Researcher: The target is an SDR family NAD(P)-dependent oxidoreductase from Pseudomonadota.

Target sequence: MVIATGMLSGPTGAPEKRLADLNAAHMAASFTINTIGPALALAHFSQLLPKNEHGVLAVLSAKVGSIGDNRLGGWYSYRASKAALNMLLKTASIEIARTHPKAVLAALHPGTVDSALSAPFRGAQIGRRPTDAARDLLAVLDGLQPQDSGGFWAYDGKRLPW

Starting binder: DNHRYVVARLDYDLRRRIATFRVFVVKRDGNSKLVKVMTFRGVPLYEYGSLVSRFARFVKRNYRRLLRMHQ

The predicted pose of the binder on its target:
Amino acid sequence: MVIATGMLSGPTGAPEKRLADLNAAHMAASFTINTIGPALALAHFSQLLPKNEHGVLAVLSAKVGSIGDNRLGGWYSYRASKAALNMLLKTASIEIARTHPKAVLAALHPGTVDSALSAPFRGAQIGRRPTDAARDLLAVLDGLQPQDSGGFWAYDGKRLPW
Amino acid sequence: DNHRYVVARLDYDLRRRIATFRVFVVKRDGNSKLVKVMTFRGVPLYEYGSLVSRFARFVKRNYRRLLRMHQ
């Protein structure tokens, strides 16, 4: 089974707070790192999917990339780059379903292990952390069926709006 | 099922121009092993996509060997 996976690149600059903060270079960097890189990996790794057997391929996205869930605004480049990744994953799932009827493509929100809650930690002890997040995400993937392909899922198993 | 997961992690430090690509093999219980690291220095942003493709081709060609490194 193959999972193509999270882009854990650091921010390309401070998240935009205002519309006036948009910067072409910062936006281009965000899309290159958060959208184009994962999309190229997705394209290559899709070739590992078995044609007639269950196979799962996922990308790490972010809840803030949901257009339907966006209420707070801000973070223009980050939100847009993850929304674009979501569209690419969805588009790929439609194509792959025609040739790989048992394949599952999914976008995942890793639950943040929320850095807002954990950012004040002194030292590195968010506890749990990447290992626990990975287990939760893998559990979500193990439960997905071919009819679930092209979905956006949170680490707790909830389906997110695009 | 009982299958392991291959996790590819893609990192790019824009300021330092360093791309770091990692492969983990992760068992269903969350037990994971780092089985490959590829580091590229001096990478301008416009070359990042080609390096990701190069890494992805490596993983694709070596997929079963990488899986066997964490049985």

Modeller: All structures and binding effects here are computed estimates, untested by experiment.

Researcher: The first trial gives the binder methionine in place of Leu45 and arginine in place of Lys60. What happens?

Modeller: Predicted affinity increases, making this the reference for further edits. On the binder's helix, Met45 trades contact with target Ile33 for Ala28. Arg60 still lies against target Gln47 and Leu48 but lacks lysine's hydrogen bond to Gln47. Neither edit can be credited alone.

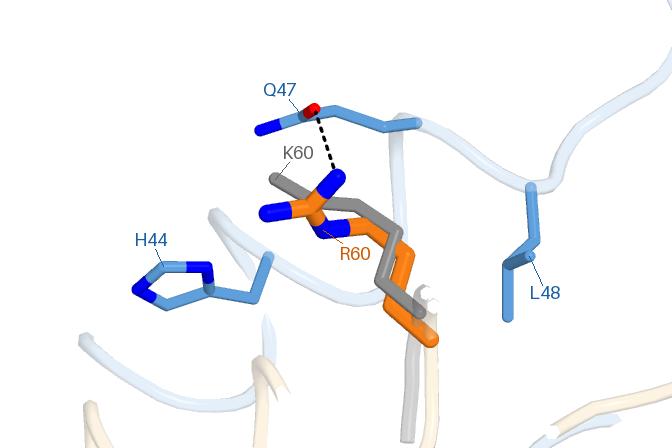
Arginine (orange) in place of Lys60 (gray), with target His44, Gln47 and Leu48 (blue). These views use one predicted model apiece and draw its polar contacts as dashes; the discussion ignores those that don't recur across predictions.

Researcher: What about phenylalanine in place of Asp29 and isoleucine in place of Leu67?

Modeller: The pair ranks lower and is dropped. Loop residue Asp29 grazes target Thr131 and Arg135, whereas phenylalanine finds no lasting partner, perhaps leaving its ring exposed. Helix position 67 has no steady contact either way.

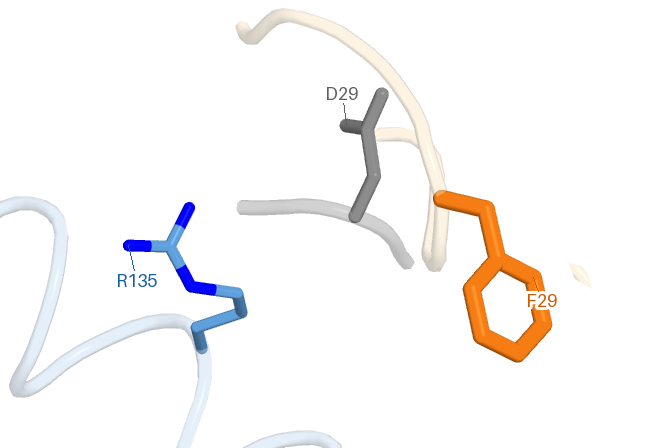
Phenylalanine in place of Asp29, with target Arg135.

Researcher: And leucine in place of Lys33, with alanine in place of Val59?

Modeller: Predicted affinity decreases sharply, so the reference stays. Helix position 59 still meets target Phe45, but alanine may cover the ring less well. Strand position 33 holds no target contact before or after, though it could share the blame.

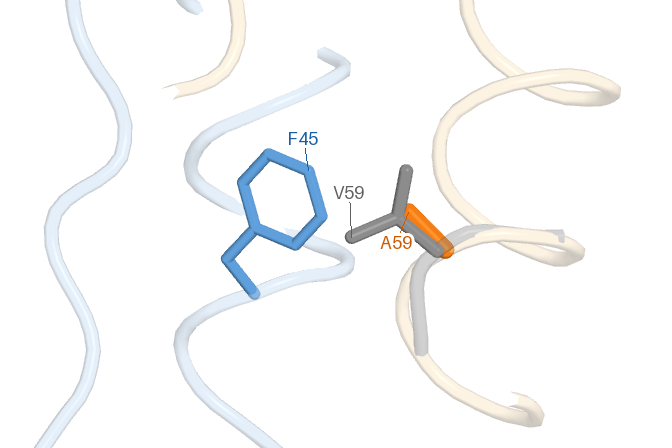
Alanine in place of Val59, with target Phe45.

Researcher: What does arginine in place of His3 do?

Modeller: It is computed to be strongly favorable and joins the reference. Both side chains only brush target Asp142 from their loop, so contacts don't explain the gain. Attraction between arginine's positive charge and that carboxylate is a plausible reason.

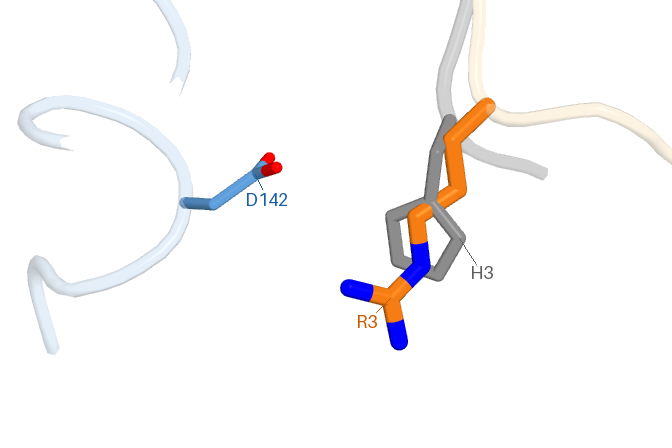
Arginine in place of His3, with target Asp142.

Researcher: Phenylalanine in place of Arg15?

Modeller: Predicted affinity is about the same, and Arg15 stays. The ring rests on target Pro11, where this loop had no steady contact, but brings no evident benefit.

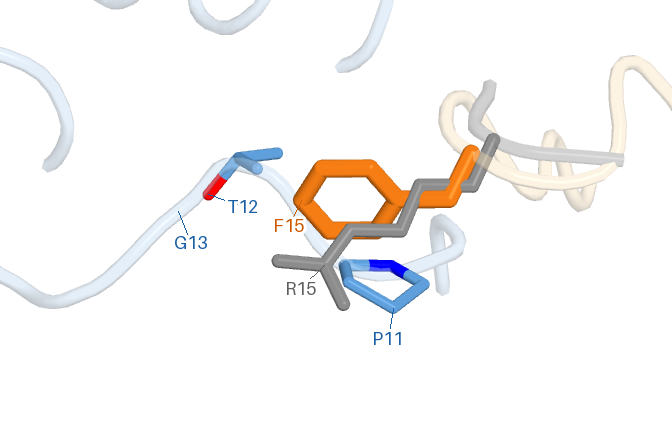
Phenylalanine in place of Arg15, with target Pro11, Thr12 and Gly13.

Researcher: How about tryptophan in place of Tyr5 and asparagine in place of Ser53?

Modeller: The design ranks about level and isn't kept. On the first strand, Trp5 reaches target Met1 and Val56 but gives up tyrosine's hydrogen bond to Asp142. On the helix, Asn53 adds one to target His44. Gains and losses may cancel.

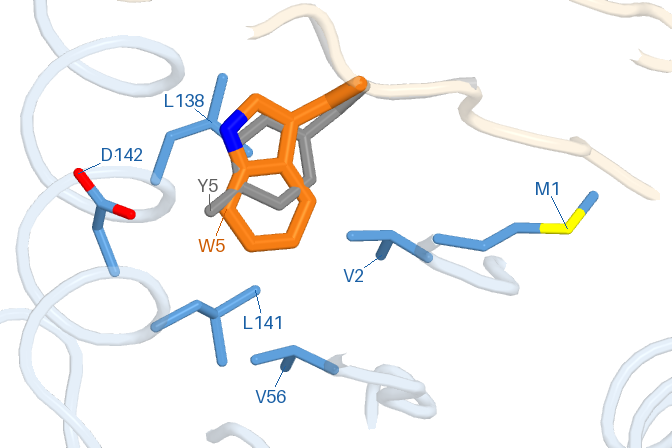
Tryptophan in place of Tyr5, with target Met1, Val56, Leu138, Leu141 and Asp142.

Researcher: And glutamate in place of Arg22?

Modeller: That is computed to be unfavorable, so Arg22 remains. Neither residue steadily touches the target from the second strand. The charge reversal may act at a distance, or through the contacts lost between binder Tyr5 and target Asp142, and binder Phe24 and target Pro120.

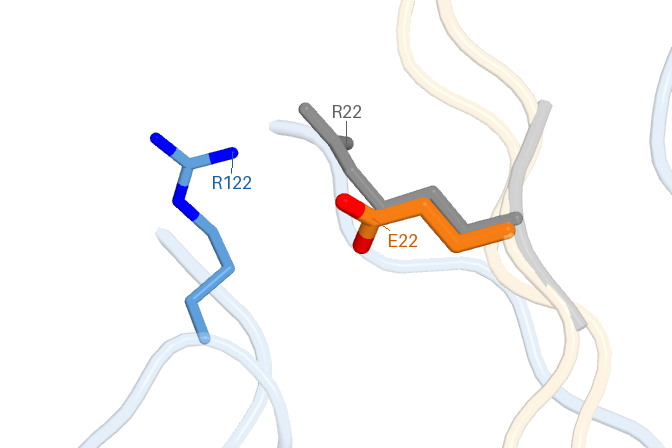
Glutamate in place of Arg22, with target Arg122.

Researcher: What comes of alanine in place of Gly30 with phenylalanine in place of Ser53?

Modeller: Predicted affinity decreases, and both are discarded. Phe53 lies against target Leu40 and His44, which serine only skims, while Ala30 on the third strand loses glycine's faint contact with target Thr131, Ala134 and Arg135. The trial doesn't separate their effects.

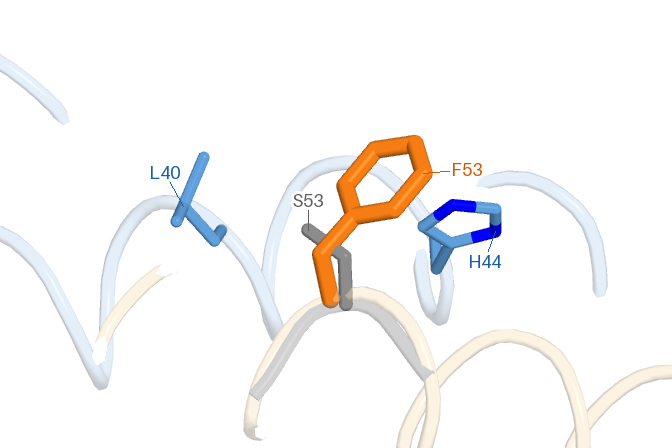
Phenylalanine in place of Ser53, with target Leu40 and His44.

Researcher: Tyrosine in place of Phe24?

Modeller: The edit is computed to be roughly neutral and isn't adopted. With the added hydroxyl, this second-strand ring leaves target Pro120, suggesting that contact matters little.

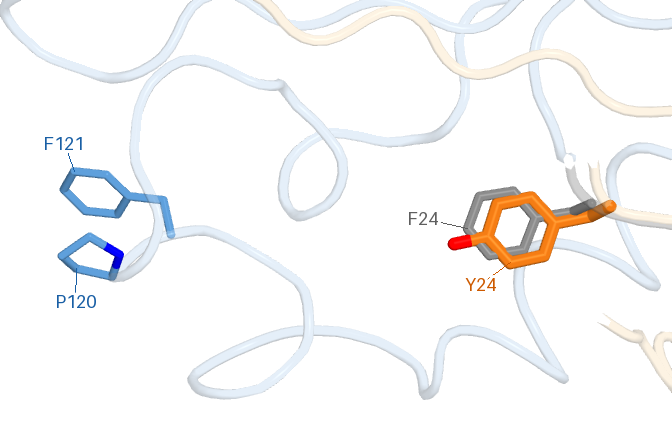
Tyrosine in place of Phe24, with target Pro120 and Phe121.

Researcher: What about alanine in place of Gly30 alone?

Modeller: It ranks about the same, so glycine stays. Alanine settles against target Thr131, Ala134 and Arg135, but losses elsewhere, including binder Val26 against target Leu138, may offset that.

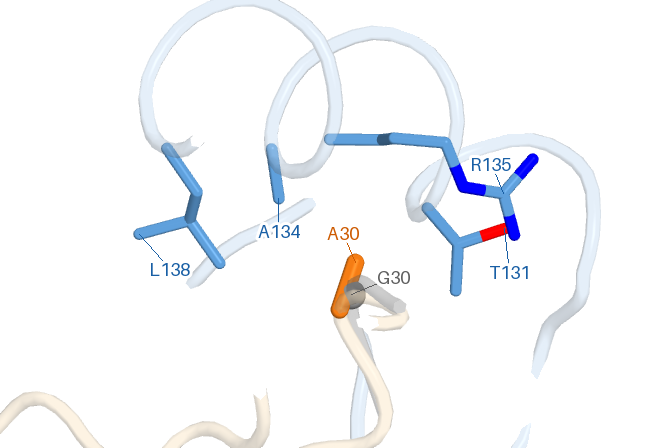
Alanine in place of Gly30, with target Thr131, Ala134, Arg135 and Leu138.

Researcher: And tryptophan in place of Tyr5 with serine in place of Arg28?

Modeller: This ranks higher and becomes the reference. The larger ring keeps target Leu138 and Leu141 and adds Val56, plausibly filling that hydrophobic patch better. Target Asp142 loses its hydrogen bond to binder Tyr5 and its salt bridge to the binder's loop residue Arg28, but binder Arg3 now lies against it. Since tryptophan brought no gain alongside Asn53, the credit goes to the pair.

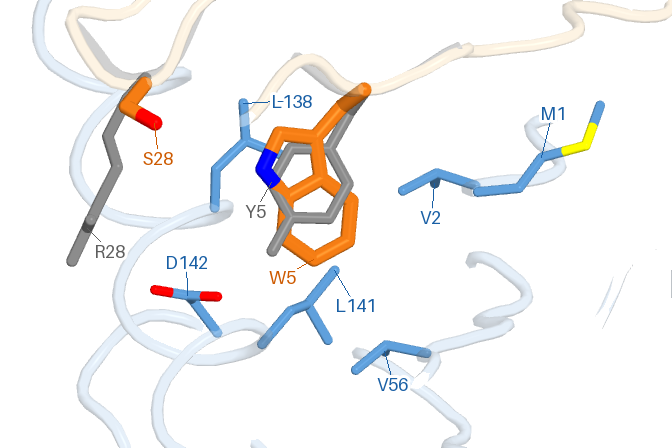
Tryptophan in place of Tyr5 and serine in place of Arg28, with target Val56, Leu138, Leu141 and Asp142.

Researcher: Lysine in place of Arg3, with arginine in place of Asp29?

Modeller: That ranks far lower and is dropped. In the reference, Arg3 hydrogen-bonds to target His54 and lies along Asp142, forming a salt bridge. Lysine keeps only the bridge. Arg29 also brings positive charge near target Arg135, so either edit could be costly.

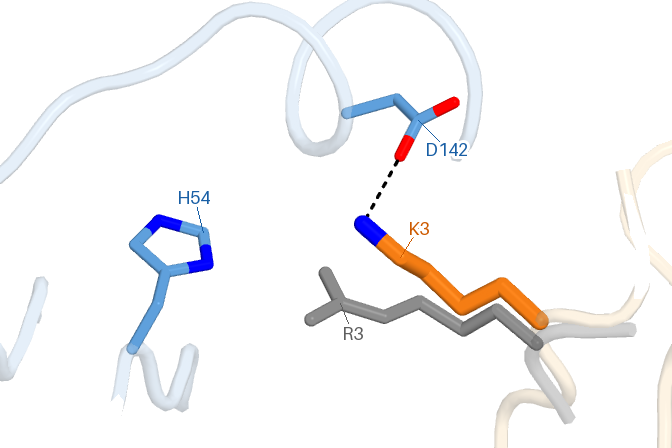
Lysine in place of Arg3, with target His54 and Asp142.

Researcher: How do serine in place of Val7 and arginine in place of Leu10 fare?

Modeller: They are computed to be unfavorable, leaving the reference unchanged. On the first strand, Ser7 nearly loses valine's contact with target Val2. Arg10 retains leucine's contacts and adds a hydrogen bond to the backbone of target Ile33, but its charge may sit poorly beside nonpolar Gly37 and Pro38.

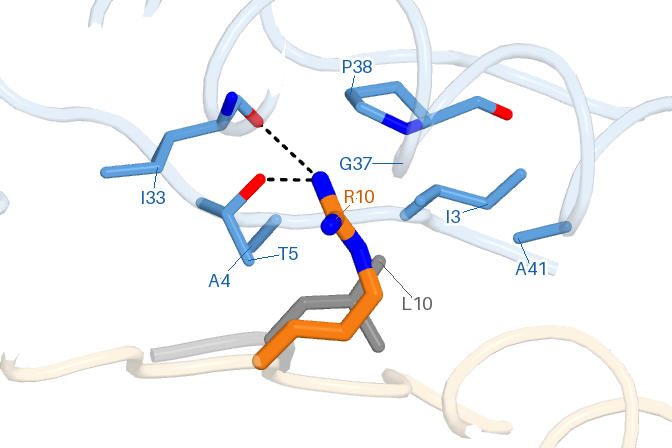
Arginine in place of Leu10, with target Ala4, Thr5, Ile33, Gly37 and Pro38.

Researcher: What does alanine in place of Gly30 do in the current reference?

Modeller: Predicted affinity decreases, so glycine remains. Alanine meets target Ala134 and Arg135, while binder Leu10 loses target Gly37 and binder Met45 loses target Ala28. This edit was neutral earlier, so its effect seems to depend on the surrounding sequence.

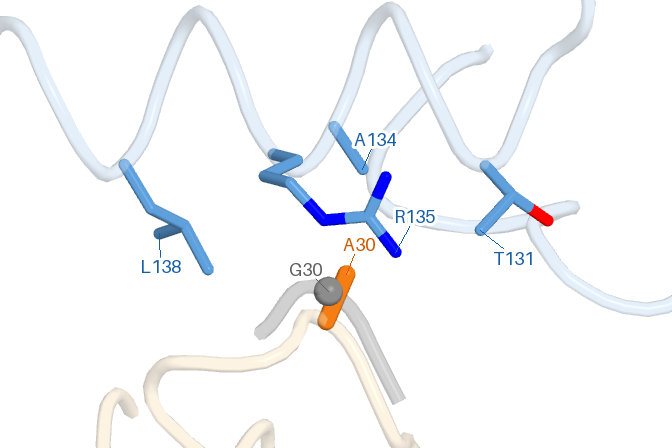
Alanine in place of Gly30, with target Thr131, Ala134, Arg135 and Leu138.

Researcher: Phenylalanine in place of Arg9 and glutamate in place of Asp29?

Modeller: The pair ranks lower and isn't kept. On the first strand, Arg9 grazes target Ala4, whereas Phe9 meets target Ser118, a small polar partner for a ring. Glu29 loses aspartate's faint contacts, and binder Arg3 fits less closely against target Asp142, which may contribute.

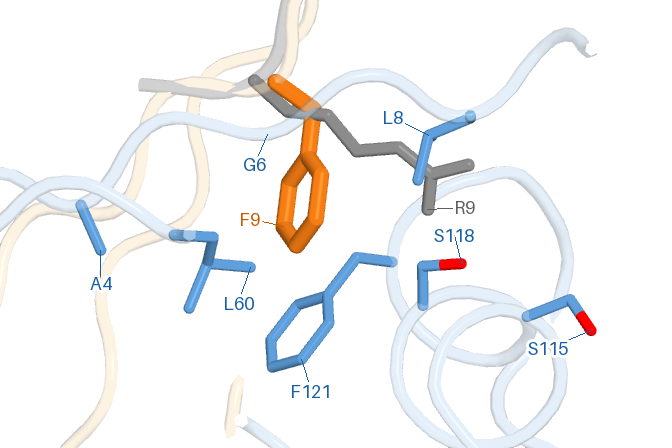
Phenylalanine in place of Arg9, with target Ala4, Ser118 and Phe121.

Researcher: And lysine in place of Arg60?

Modeller: Predicted affinity hardly changes, and arginine stays. Lysine keeps the packing against target Gln47 and Leu48 and adds hydrogen bonds to His44 and Gln47. The tie hints that Met45 drove the first trial's gain, though the background differs.

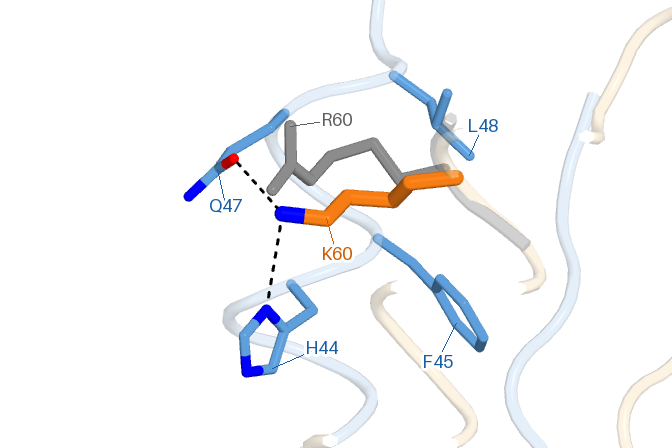
Lysine in place of Arg60, with target His44, Phe45, Gln47 and Leu48.

Researcher: Which design ranks highest overall?

Modeller: The one carrying Arg3, Trp5, Ser28, Met45 and Arg60. It ranks far above the start, with a confidently predicted interface.

Final binder: DNRRWVVARLDYDLRRRIATFRVFVVKSDGNSKLVKVMTFRGVPMYEYGSLVSRFARFVRRNYRRLLRMHQ

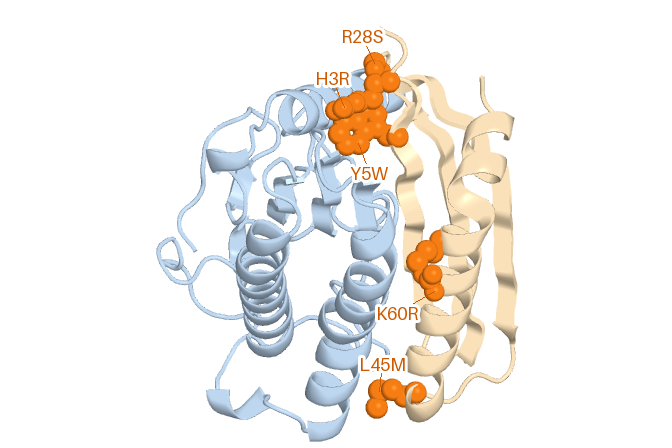
The final complex, with the target pale blue, the binder pale orange and the changed side chains as orange spheres.

Researcher: What does this target want from a binder?

Modeller: The predictions favor a strand whose Val6, Ala8 and Leu10 pair with the backbone of target Val2 and Ala4, with nonpolar side chains at binder positions 7 and 10. They favor arginine at binder position 3, facing target His54 and Asp142, and Trp5, accompanied by Ser28, over target Val56, Leu138 and Leu141.

On the binder's helix, they favor Met45 against target Ala28, Ala29 and Thr32, nonpolar Ala56 and Val59 against target Phe45, and either arginine or lysine at position 60.

They disfavor glutamate at binder position 22 and give no reason to enlarge Gly30. Less certainly, because the edits came in pairs, they advise against shrinking Val59, putting a charge at position 10, or replacing Arg3 or Asp29.